The target is a helix-turn-helix protein from Bacillota.

Target sequence: MNRIDVIRLKKGLSYGFIAKEAGLTPAYICYLAKGKRTNPSLEAMQKISSALGERVERVFKLNEEREVS

Starting minibinder sequence: HLHFKTDMTKKKAIEIATKYLRAEQAIKRDGPRMSGKTLSTYEDLMERYFDMLTEALSPDETIELIEQVAAEMAAQ

The predicted pose of the binder on its target:
């Protein structure tokens, strides 16, 4: 489970803001936050975390390997 | 069974979702050749339209509406 919604709501950030900062779409950010999409690339995770102003490991549970699949 | 939190109509929500999707399609189609200014303009439009929808609907309902409109556009 990622913490996109927890962090963004605490900081007052919209999906649109996060998406613009991350170079992704607002719908994609929302899909990830709601768990309707899984396994984002490391690049996507880094960009989203940077947009949230948090470290990747705080935003995402990095127990799973993988961006080199 | 959309639950509107504001006085936005379903017709208006469909129009906004359509504009959101058109901006997304323009980026996908032409993004590699867009100037940074043009790309930023489309990204700002996508941000604004999505936020308008989530203000009127829940985020889950916004995604559902966008998916429905996208499917209808693809069927044409």
């Amino acid at each position: 489970m990622n913490r996109i919604d927890v962090i963004r709501l605490k900081k007052g950030l919209s999906y649109g803001f996060i998406a613009k900062e991350a170079g992704l779409t607002p719908a994609y950010i929302c899909y990830l936050a709601k768990g309707k999409r899984t396994n984002p690339s490391l690049e996507a995770m880094q960009k989203i975390s940077s947009a949230l102003g948090e470290r990747v490991e705080r935003v995402f549970k990095l127990n799973e390997e993988r961006e080199v699949s | 069974h959309l639950h509107f939190k504001t006085d936005m109509t379903k017709k208006k929500a469909i129009e906004i979702a359509t504009k959101y999707l058109r901006a997304e399609q323009a980026i996908k189609r032409d993004g590699p050749r867009m100037s940074g200014k043009t790309l930023s303009t489309y990204e700002d439009l996508m941000e604004r339209y999505f936020d308008m929808l989530t203000e009127a609907l829940s985020p889950d309902e916004t995604i559902e509406l966008i998916e429905q409109v996208a499917a209808e556009m693809a069927a044409q």

All structures and outcomes here were computed, and none was measured in an experiment.

The first trial changed I to L at position 63, in the binder's third helix, and it outperformed the starting sequence in silico by a wide margin. The isoleucine had rested against target C30 and Y31. Leucine kept both and also reached target A27, while binder D60 gained a salt bridge to target K36. Leucine branches farther from the backbone, which may have suited the shape of this patch. This variant became the parent sequence.

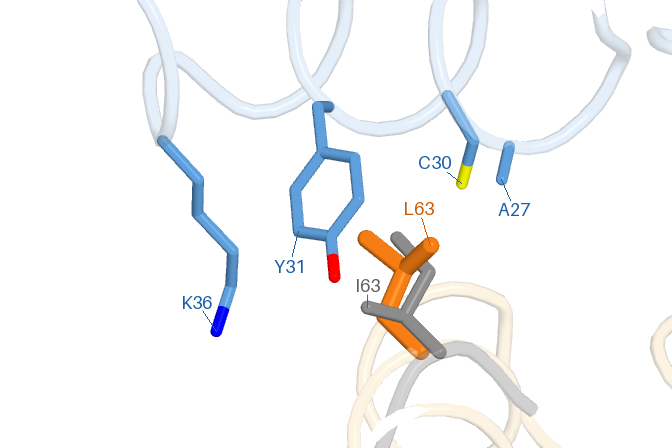
I to L at position 63, with the old side chain in gray, the new one in orange and target A27, C30, Y31 and K36 in blue. In every panel, a dashed line is a polar contact in that particular model; some don't hold up in repeat predictions, and the text doesn't count them.

Trial 2 combined D to S at position 44, in the second helix, with P to D at position 59, in the third. The pair outperformed the parent sequence. Position 44 traded a salt bridge with target K20 for a hydrogen bond. P59 had lain against target Y15 and K34, and D59 kept those contacts while adding salt bridges to target R8 and K34, a hydrogen bond to Y15 and packing with C30. It also sat near the like charge of target D5. The trial could not divide the credit, and both mutations were carried forward.

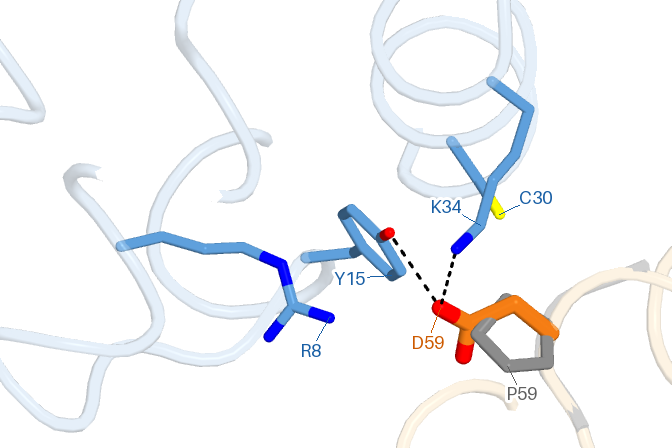
P to D at position 59, with target R8, Y15, C30 and K34.

In trial 3, D to W at position 60, in the third helix, underperformed badly and was dropped. The tryptophan leaned on target K34 and K36, but the aspartate's salt bridge to K36 was gone. A small acid probably suited this lysine-rich edge better than a bulky ring did.

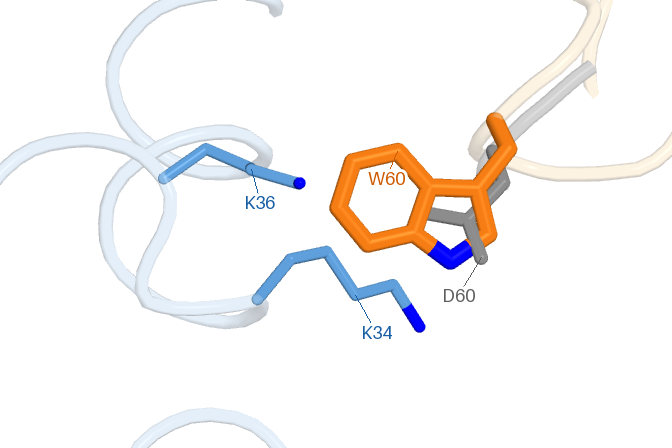
D to W at position 60, beside target K34 and K36.

Trial 4, E to Q at position 24 in the first helix, came out about level with the parent sequence. Both side chains touched target T25, and binder L63 picked up a contact with target K36. Glutamine is close to glutamate in shape, so the negative charge seemed to matter little here. E24 stayed.

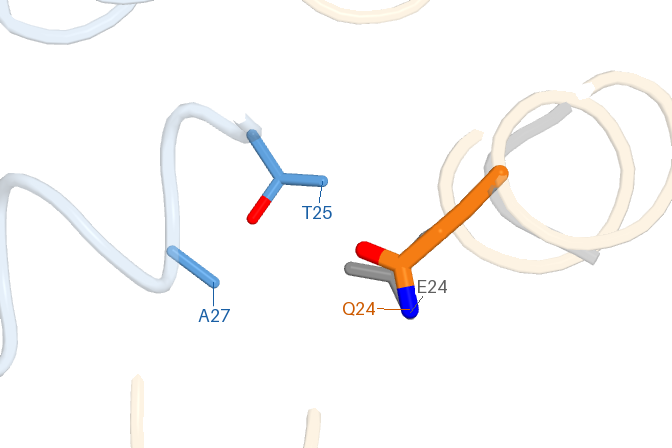
E to Q at position 24, with target T25 and A27.

Trial 5 made two mutations in the second helix, M to L at position 46 and F to I at position 50. This variant greatly underperformed in silico and could not be placed reliably on the target. In the parent sequence, M46 covered target T25 and P26, and F50 sat among target Y15, P26, A27 and C30. Losing the ring may have left that patch poorly filled, although the mutation at 46 could also have contributed. Neither was kept.

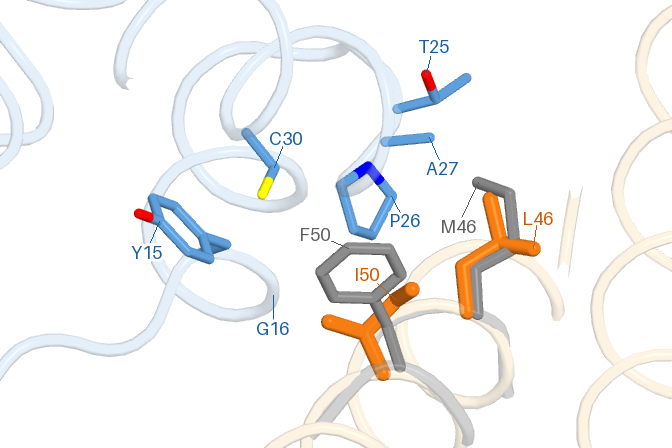
M to L at position 46 and F to I at position 50, overlaid on the parent sequence's pose, with target Y15, G16, T25, P26, A27 and C30.

Trial 6 paired Y to W at position 20, in the first helix, with F to Y at position 50. It also underperformed by a large margin, with no trustworthy binding mode, and was set aside. Binder Y20 had packed against target P26 and A27 and hydrogen bonded to the A27 backbone. Tryptophan lacks the tyrosine hydroxyl, while tyrosine at 50 brings one into a largely nonpolar patch. Either could have spoiled the fit.

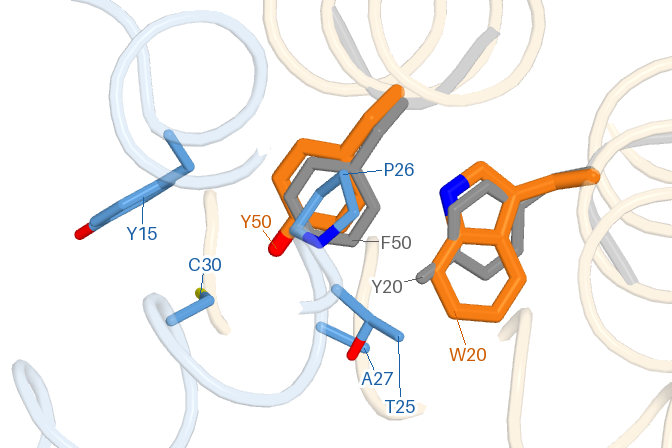
Y to W at position 20 and F to Y at position 50, superimposed on the parent sequence's pose, with target Y15, T25, P26, A27 and C30.

For trial 7, the mutations were E to R at position 24 and E to R at position 43, in the second helix. Together they heavily underperformed the parent sequence, which was retained. E24 had touched target T25, and E43 target K20. The binder now adopted a different pose, in which R24 only grazed target L9 and R43 had no consistent partner. Two charge reversals facing a fairly basic surface may have disfavored the original arrangement.

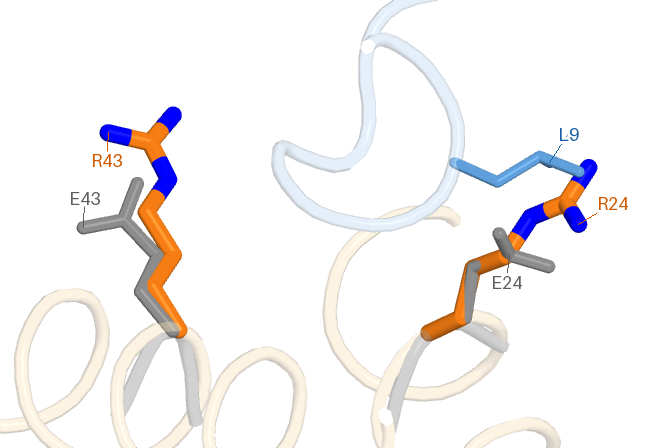
E to R at positions 24 and 43, with the previous binder overlaid on the new pose and target L9 drawn.

Trial 8 changed S to E at position 40, in the second helix, and made no appreciable difference. The serine had only brushed target K20, whereas the glutamate formed a salt bridge with it. Charge pairs at the rim of an interface often gain little over contact with water, which may be the explanation. The mutation was not carried forward.

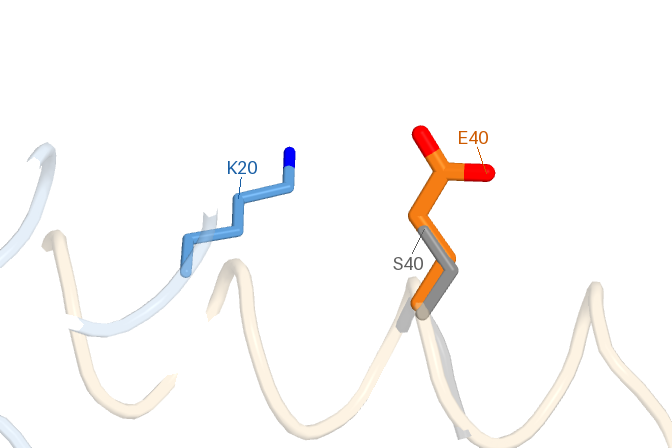
S to E at position 40, next to target K20.

With M to F at position 46, trial 9 underperformed sharply in silico. The phenylalanine still met target T25 and P26, and binder L63 gained a contact with target K36. However, target K20 lost both its packing with binder E43 and its hydrogen bond to binder S44. The rigid ring may have nudged the second helix where flexible methionine could adapt. M46 remained.

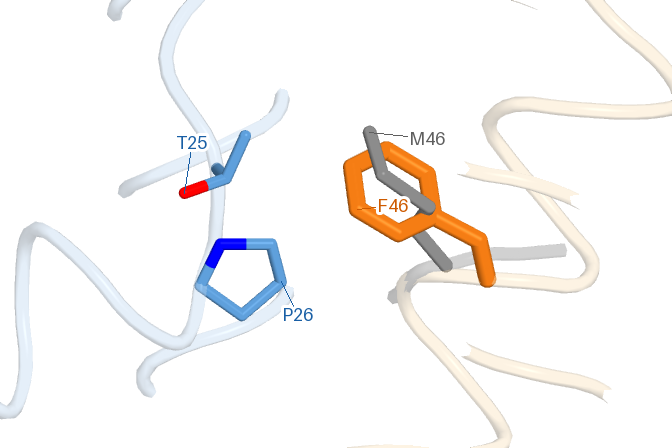
M to F at position 46, with target T25 and P26.

Trial 10 introduced E to A at position 47, in the second helix, and outperformed the parent sequence. The glutamate had lain against target G16 and F17. Alanine touched only G16, and binder E43 lost its contact with target K20, so the contacts alone did not explain the gain. Possibly a small, helix-favoring residue sat more easily against the glycine than a charged group that had to shed water. A47 joined the parent sequence.

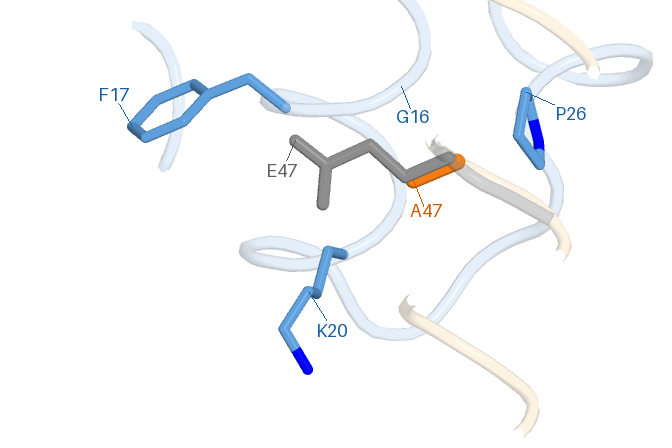
E to A at position 47, with target G16, F17, K20 and P26.

Trial 11 took F to W at position 50 and L to K at position 63. The result underperformed severely, its placement was uncertain, and it was discarded. Binder F50 and L63 had shared target A27 and C30, with F50 extending to Y15 and P26 and L63 to Y31. A larger ring could have crowded that surface, and lysine would have put a charge on it, but the effects were not separated.

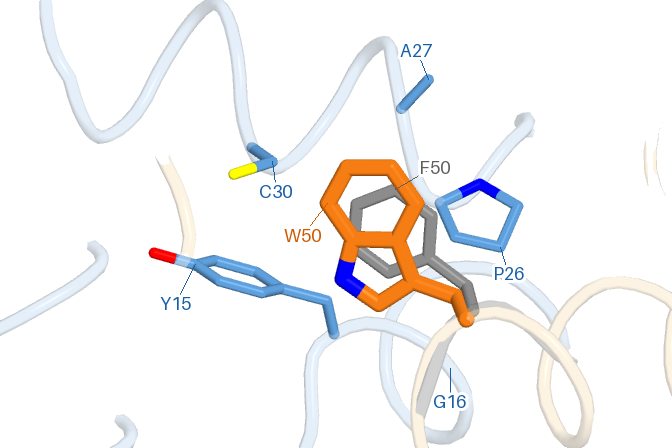
F to W at position 50, overlaid on the parent sequence's pose, with target Y15, G16, P26, A27 and C30.

In trial 12, A to T at position 17 and D to A at position 59 roughly matched the parent sequence. Position 17, in the binder's first helix, made no lasting contact with the target in either form. A59 gave up the aspartate's salt bridges and hydrogen bond and only skimmed target Y15, C30 and K34, while binder Y20 lost its packing on target A27. The contacts did not show why these losses cost so little. Neither mutation was adopted.

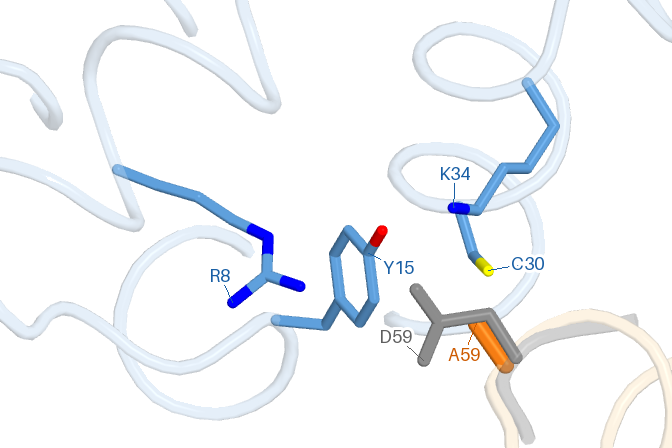
D to A at position 59, with target R8, Y15, C30 and K34.

Trial 13 was F to S at position 50, which underperformed by a wide margin in silico and was rejected. No dependable pose emerged. A small polar side chain presumably could not replace a ring that had spanned target Y15, P26, A27 and C30, and here no second mutation shared the blame.

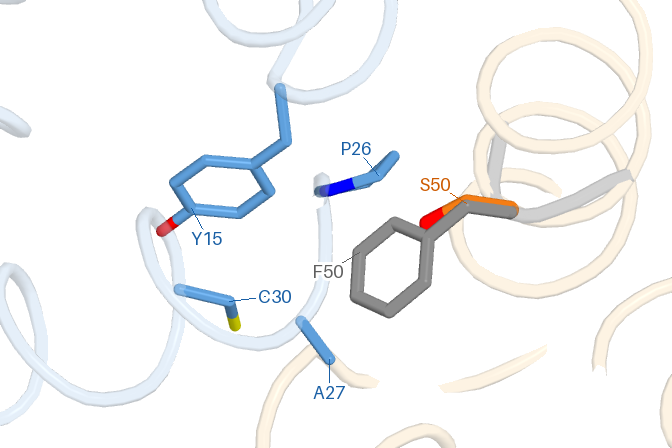
F to S at position 50, placed on the parent sequence's pose, with target Y15, P26, A27 and C30.

Changing G to P at position 36, in trial 14, left performance essentially unchanged. Neither residue engaged the target consistently. The site lay early in the binder's second helix, where proline is often easier to accommodate than in the middle. The parent sequence kept G36.

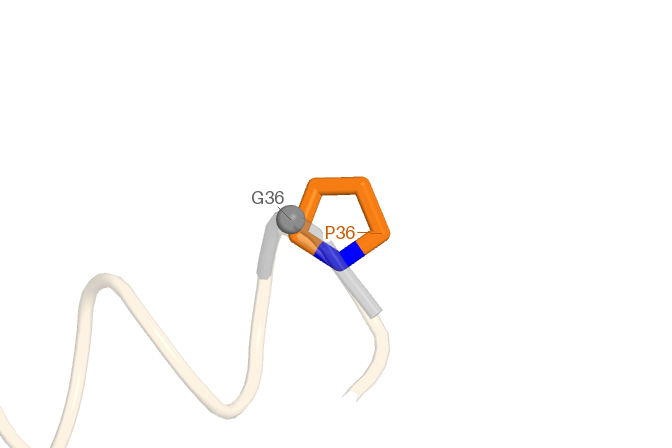
G to P at position 36, with no target residue near enough to draw.

Trial 15 tested F to L at position 50. It strongly underperformed the parent sequence, so F50 stayed. Leucine is hydrophobic, yet the variant had no convincing position on the target. This suggested that the patch around target Y15 and P26 needed the size and flat shape of phenylalanine as well as its nonpolar character.

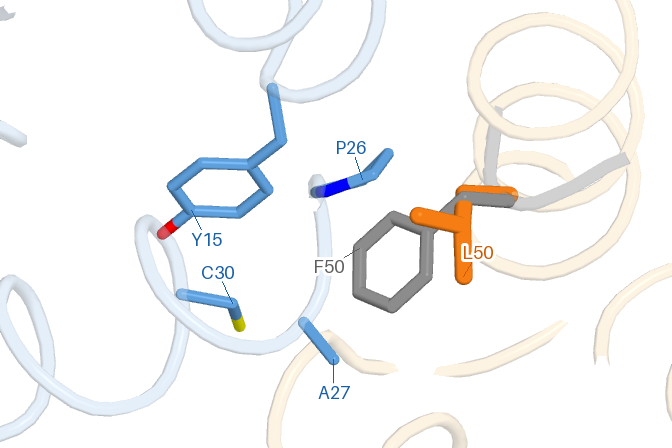
F to L at position 50, superimposed on the parent sequence's pose, with target Y15, P26, A27 and C30.

Trial 16 made D to A at position 59 on its own, and it performed on a par with the parent sequence. As in trial 12, the polar links to target R8, Y15 and K34 disappeared, as did the packing of binder Y20 on target A27. The aspartate's attractions may have been offset by desolvation and by repulsion from target D5. The gain in trial 2 might therefore have come from S44 or from removing the proline. D59 was retained.

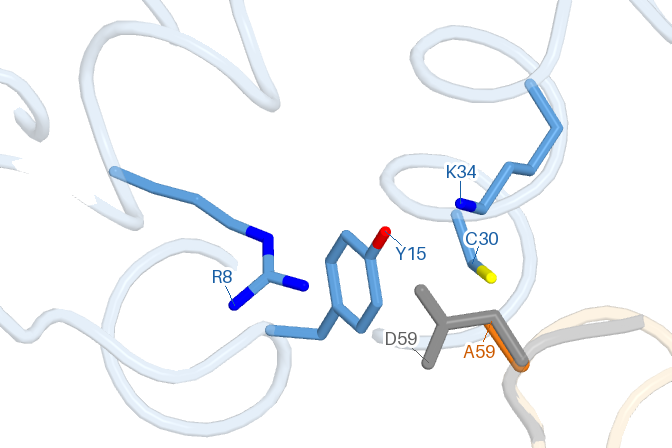
D to A at position 59, shown against target R8, Y15, C30 and K34.

The best design overall came from trial 10 and far outperformed the start in silico, with a confidently predicted interface. It carried D to S at position 44, E to A at position 47, P to D at position 59 and I to L at position 63.

Final sequence: HLHFKTDMTKKKAIEIATKYLRAEQAIKRDGPRMSGKTLSTYESLMARYFDMLTEALSDDETLELIEQVAAEMAAQ

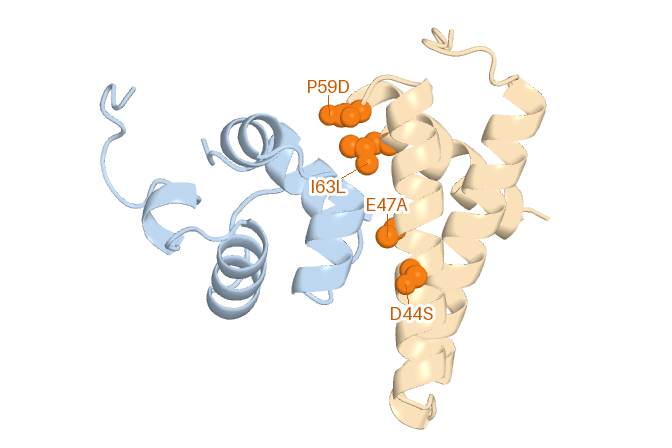
The whole final complex, with the target in pale blue, the binder in pale orange and the side chains that differ from the start as orange spheres.

The predictions favored a binder that closely fitted the target surface formed by Y15, P26, A27, C30 and Y31. That meant phenylalanine at binder position 50 and leucine at 63, supported by flexible methionine at 46 and a small alanine at 47 opposite target G16. They also favored an acid over tryptophan at 60, facing target K36. Around this core, binder Y20, S44, D51 and E67 hydrogen bonded to the target's A27 backbone, K20, S14 and Y31, respectively, though none was tested alone. Binder position 59 accepted aspartate or alanine, 24 accepted glutamate or glutamine, and the mutations tried at 17, 36 and 40 appeared to matter little.

The predictions disfavored every variant that replaced F50, as well as phenylalanine at 46 and the arginine pair at 24 and 43. Tryptophan at 20, leucine at 46 and lysine at 63 were tried only alongside a mutation at 50, so their own effects remained unknown. Overall, predicted binding seemed to depend more on the shape of the nonpolar core than on extra salt bridges at its edge.